# Designing a helical binder for NusB

The binder covers a mostly helical surface of NusB, a transcription antitermination protein from Gammaproteobacteria. Aromatic and aliphatic side chains lie here beside polar ones, with charged residues in the bordering loops.

Target sequence: MIISDDQVQYESQEEDRPEQDELPTPARIPGGARIRARMAAVQAIYQWRMSGTDLGELILQFAQAGRLRELDREYFETLLRGVVYDVSALEGAFDPYLSRPAVQLDPVEYAILLLATFELRDRIEIPFAAIINEATNLAKTFGATDGHRFINGVLDATARSLRANEIRARK

Starting binder, 74 residues: MTISEIIDKVEEKEGEEAAVKLLKLLKKIVSESKSQVKELKKTSKDKELMSDIEKVLDSMERDLNFAKFWLNLN

Nothing here is measured in a laboratory: every structure and every effect comes from computational prediction. Each step edits the reference, meaning the best design so far, and is compared with it.

## The face of helix 3

Step 1 is R62H. In the binder's third helix, Arg62 hydrogen-bonds to target Tyr46 and packs against Tyr46, Pro107 and Val108. If you make this edit, predicted binding goes up, and the variant becomes the reference. His62 keeps the Tyr46 and Val108 packing and hydrogen-bonds to target Asp106, while a shift in pose lets binder Ser59 bond to Tyr46. A compact polar ring probably fits this partly acidic spot better than a long, flexible chain.

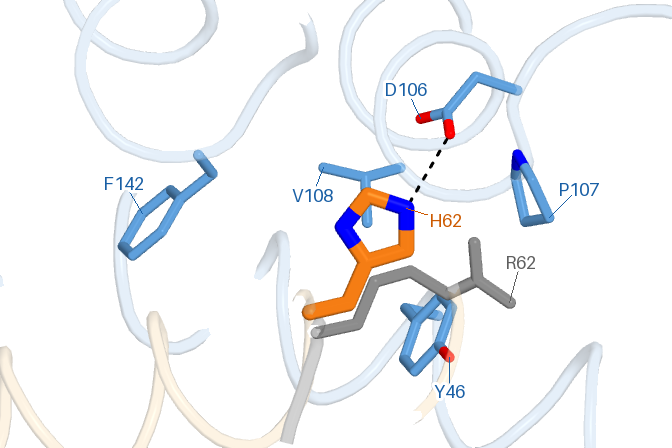
R62H beside target Tyr46, Asp106 and Val108, with the old side chain gray, the new one orange and target residues blue. Only one of the repeated predictions is pictured each time, with dashes for its possible hydrogen bonds; some don't hold up in repeat predictions, and the text doesn't count them.

Step 2 combines H62R, F66K and W70S. Besides reversing step 1, it replaces Phe66, which lies against target Val42, Gln43, Tyr46, Val108 and Phe142, and Trp70, which rests on target Ala40 and Arg67 and hydrogen-bonds to Gln43. The combination appears severely detrimental to predicted binding. No reliable pose emerges. Since the starting design docks with Arg62, losing the aromatic rings is the likelier cause.

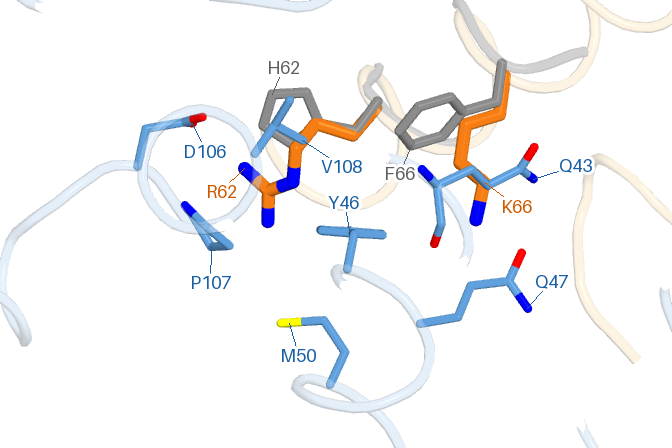
F66K and H62R overlaid on the reference pose, near target Gln43, Tyr46 and Asp106.

Step 3 brings S59D, H62Y and N65G. Binder Ser59 and His62 bond to target Tyr46 and Asp106 respectively, and Asn65 grazes target Phe142. When these edits enter the reference, modelled binding is greatly weakened. The binder's placement becomes uncertain. Tyrosine may be too large, aspartate may repel Asp106, and glycine may loosen the helix, but these effects cannot be separated.

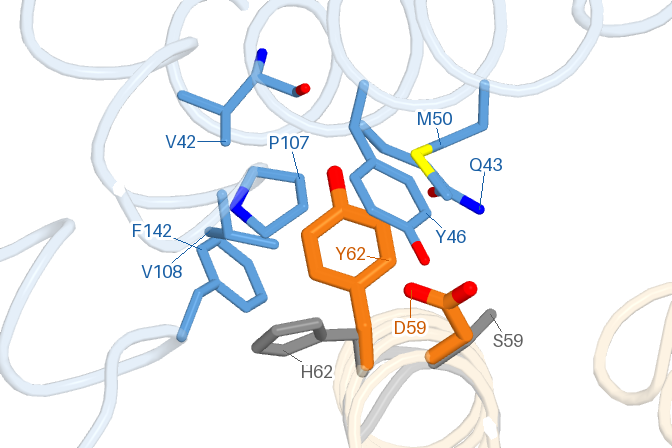
H62Y and S59D overlaid on the reference pose, near target Tyr46, Met50 and Pro107.

## Helix 1 and the aromatic patch

Step 4 makes S4L, F66E and L73R. Ser4, in the binder's first helix, hydrogen-bonds to target Arg67. Phe66 sits in the largely nonpolar patch around target Val108, and Leu73 leans on target Arg36. Relative to the reference, the predicted interaction is much weaker, with no dependable pose. A lost hydrogen bond, a buried carboxylate and two arginines brought together could each contribute.

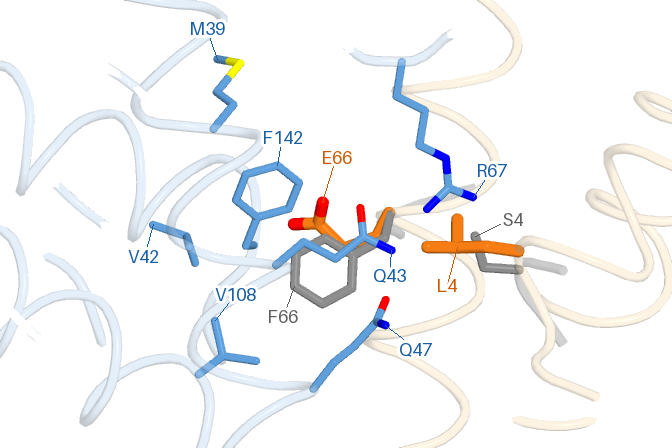
F66E and S4L overlaid on the reference pose, near target Val42, Arg67 and Phe142.

Step 5 introduces S4N, E16K and D58N. Of the three old residues, only Ser4 has a steady partner, target Arg67. Under these edits, predicted affinity rises sharply, and all three are carried forward. The pose shifts, and Asn4 bonds to both target Gln43 and Arg67, as suits an amide that can donate and accept. Lys16 and Asn58 make no lasting contact, though they reduce the binder's negative charge. The extra bond is a plausible explanation, but no edit is tested alone.

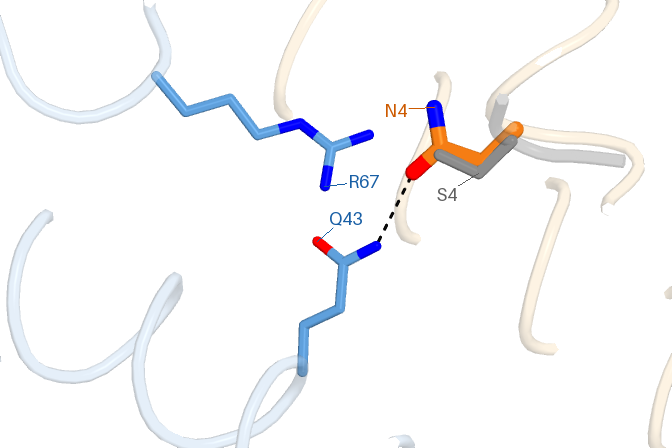
S4N with target Gln43 and Arg67.

Step 6 is L23V, K68F and W70L. Binder Leu23, in helix 2, and Lys68 have no steady target partners. Trp70 now touches target Phe62 as well as Ala40, Gln43 and Arg67. This set greatly weakens predicted affinity, leaving no credible pose. Leucine lacks tryptophan's broad ring and hydrogen-bond donor, which may matter, although the other edits could disturb the binder's fold.

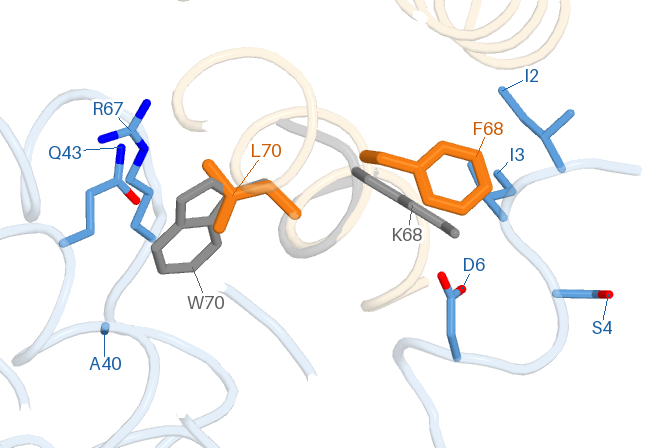
W70L and K68F overlaid on the reference pose, near target Ala40, Gln43 and Arg67.

Step 7 is E12K, at a helix 1 glutamate with no regular target contact. If you make this edit, predicted binding goes down. The pose shifts and Lys12 just brushes target Gln64, which does not explain the loss.

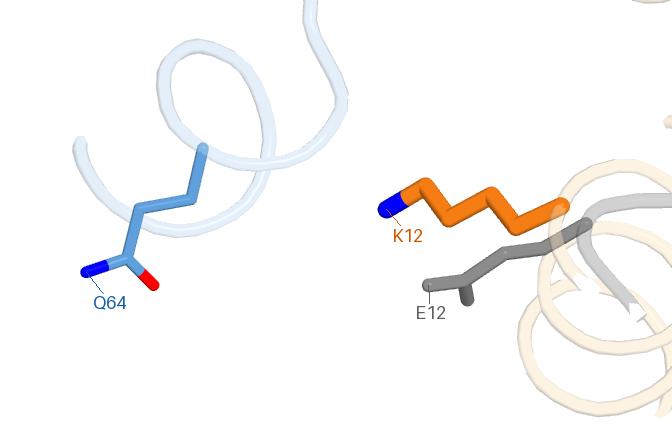
E12K beside target Gln64.

## Around the target's Phe142

Step 8 joins F66K, F69N and W70S. Binder Phe69 packs against target Met39 and Phe142, one helical turn from Phe66 and next to Trp70. Replacing all three rings appears highly detrimental to modelled binding. The binder finds no convincing position, probably because the polar replacements strip away much of its nonpolar face.

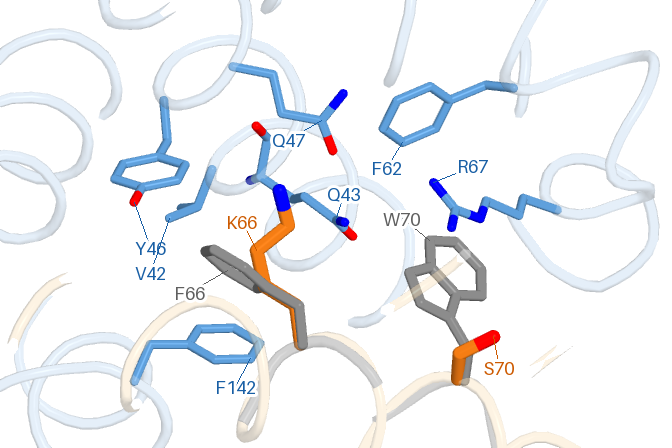
F66K and W70S overlaid on the reference pose, near target Gln43, Tyr46 and Phe142.

Step 9 tries K27D, H62Y and F66Q. Binder Lys27 has no steady target contact, while His62 and Phe66 share target Tyr46 and Val108. When these edits are introduced, predicted binding is greatly weakened and the pose is unresolved. Glutamine is uncharged but may still be a poor substitute for a ring, though its companions could share the blame.

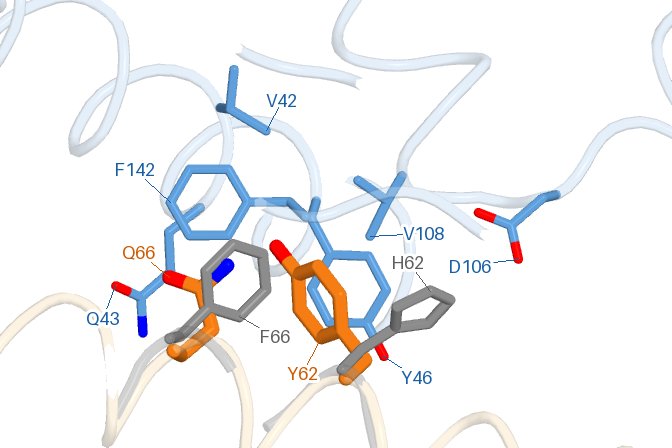
F66Q and H62Y overlaid on the reference pose, near target Tyr46, Asp106 and Val108.

Step 10 is F66K alone, replacing the ring that touches target Val42, Gln43, Tyr46, Val108 and Phe142. Relative to the reference, the computed interaction is far weaker. No trustworthy pose remains, so this one edit could account for the losses in steps 2 and 8. The patch likely needs nonpolar packing that lysine cannot supply.

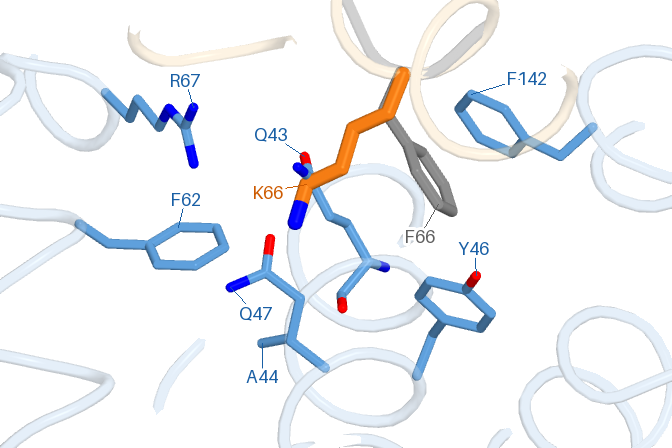
F66K overlaid on the reference pose, near target Gln43, Tyr46 and Phe142.

Step 11 combines N4D, D63E and F69I. Binder Asn4 bonds to target Gln43 and Arg67, Asp63 skims Tyr46, and Phe69 lies on Met39 and Phe142. Under these edits, predicted affinity holds about steady, and the reference stays. Asp4 keeps the Gln43 bond and forms a salt bridge with Arg67, Glu63 loses contact, and Ile69 adds target Thr141 to the old partners. As the pose shifts, binder Asn65 bonds to the Phe142 backbone, but Phe66 leaves Val42 and Val108. Gains and losses may cancel.

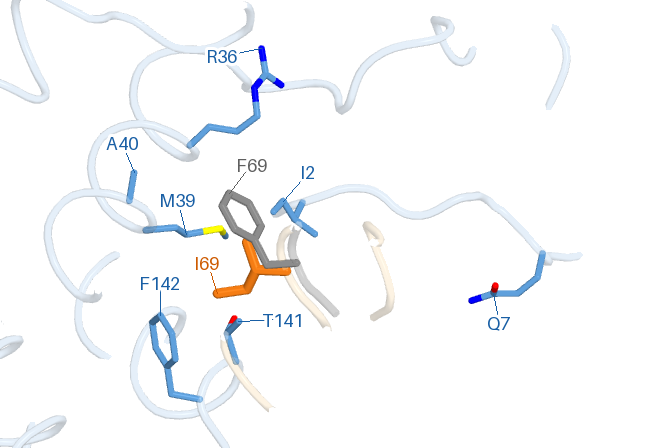
F69I near target Met39, Thr141 and Phe142.

## The Arg67 and Asp106 loops and the surface between

Step 12 makes D8E, L23F and W70L. Binder Asp8 forms a salt bridge with target Arg67, on which Trp70 also rests, and Leu23 has no steady target partner. These edits sharply lower predicted affinity, and no clear pose is found. W70L is shared with step 6, which casts suspicion on it, but both steps also change Leu23.

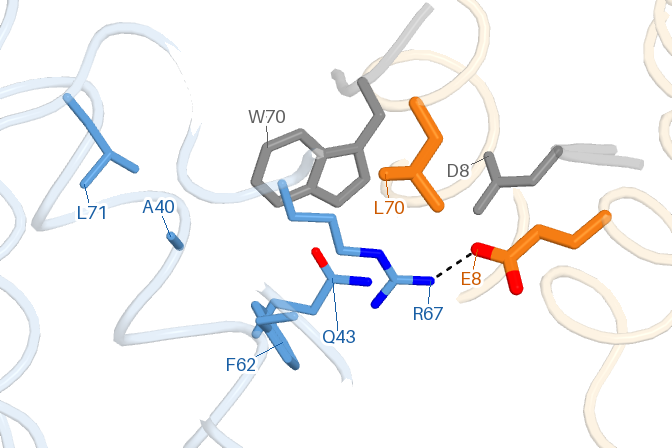
W70L and D8E near target Gln43, Phe62 and Arg67.

Step 13 introduces E5D, V20T and S59N. Binder Glu5 and Val20 lack steady target contacts, and Ser59 bonds to target Tyr46. If you make these edits, predicted binding goes up, and this becomes the reference. Asp5 forms a salt bridge with target Arg67, Thr20 stays out of contact, and Asn59 only grazes target Tyr46, Met50 and Pro107. In the shifted pose, binder Asn58 bonds to target Asp106 and His62 to the Phe142 backbone, while Trp70 leaves target Phe62. The new polar links probably outweigh those lost, though no single edit can be credited.

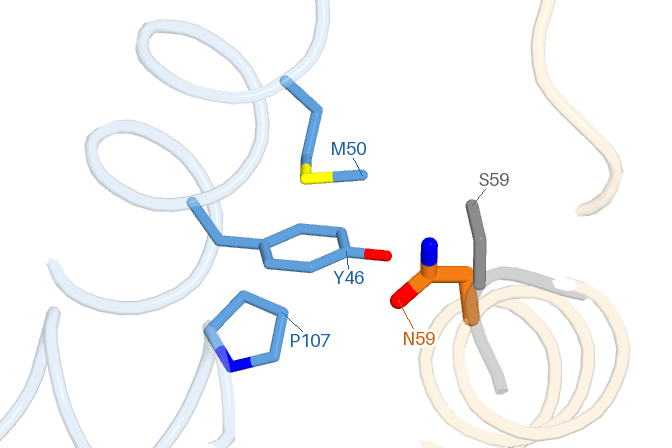
S59N with target Tyr46, Met50 and Pro107.

Step 14 is F66M, with Phe66 still nestled among target Val42, Gln43, Tyr46, Val108 and Phe142. The edit appears strongly detrimental to predicted binding, and the docking becomes unreliable. Methionine is nonpolar too, so the site seems to want the flat, rigid shape of a ring.

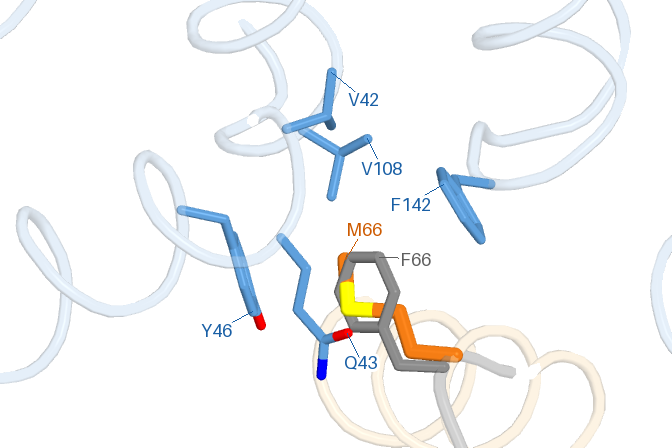
F66M overlaid on the reference pose, near target Val42, Tyr46, Val108 and Phe142.

Step 15 brings H62R, K68M and W70D. Binder His62 bonds to target Asp106 and the Phe142 backbone, Lys68 has no steady partner, and Trp70 contacts target Ala40, Gln43 and Arg67. When these edits enter the reference, modelled binding is greatly weakened, with no settled pose. Arginine is already the less favored choice at 62, and aspartate probably cannot replace tryptophan's packing.

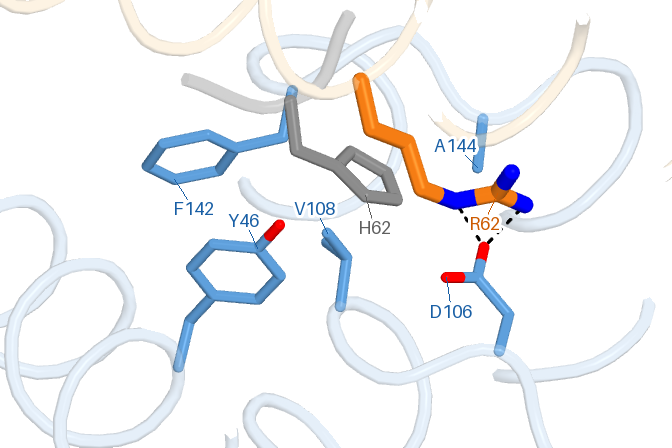
H62R overlaid on the reference pose, near target Tyr46, Asp106 and Phe142.

## What this surface asks of a binder

The best design comes from step 13. It carries S4N, E5D, E16K, V20T, D58N, S59N and R62H, and is predicted to bind far better than the start, with a confidently modelled interface.

Final binder: MTINDIIDKVEEKEGKEAATKLLKLLKKIVSESKSQVKELKKTSKDKELMSDIEKVLNNMEHDLNFAKFWLNLN

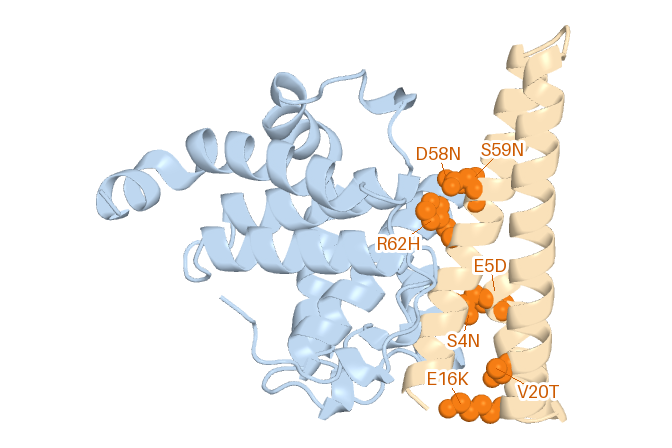
The final complex, with the target pale blue, the binder pale orange and side chains that differ from the start as orange spheres.

The predictions favor an aromatic center on binder helix 3. Phe66 has the clearest support, since even methionine loses the pose. Trp70 is worth keeping against target Ala40, Gln43 and Arg67, although it is never changed alone. Binder Phe69 and Leu73 extend the packing to target Pro26, Met39 and Arg36, and position 69 seems to accept another nonpolar side chain.

Around this center, the predictions favor compact polar residues: binder His62 and Asn58 facing target Asp106, Asn4 linking target Gln43 and Arg67, and Asp5 and Asp8 pairing with Arg67. They argue against charged, polar or flexible replacements at binder position 66, smaller residues at 70, a return to arginine at 62, and lysine at 12.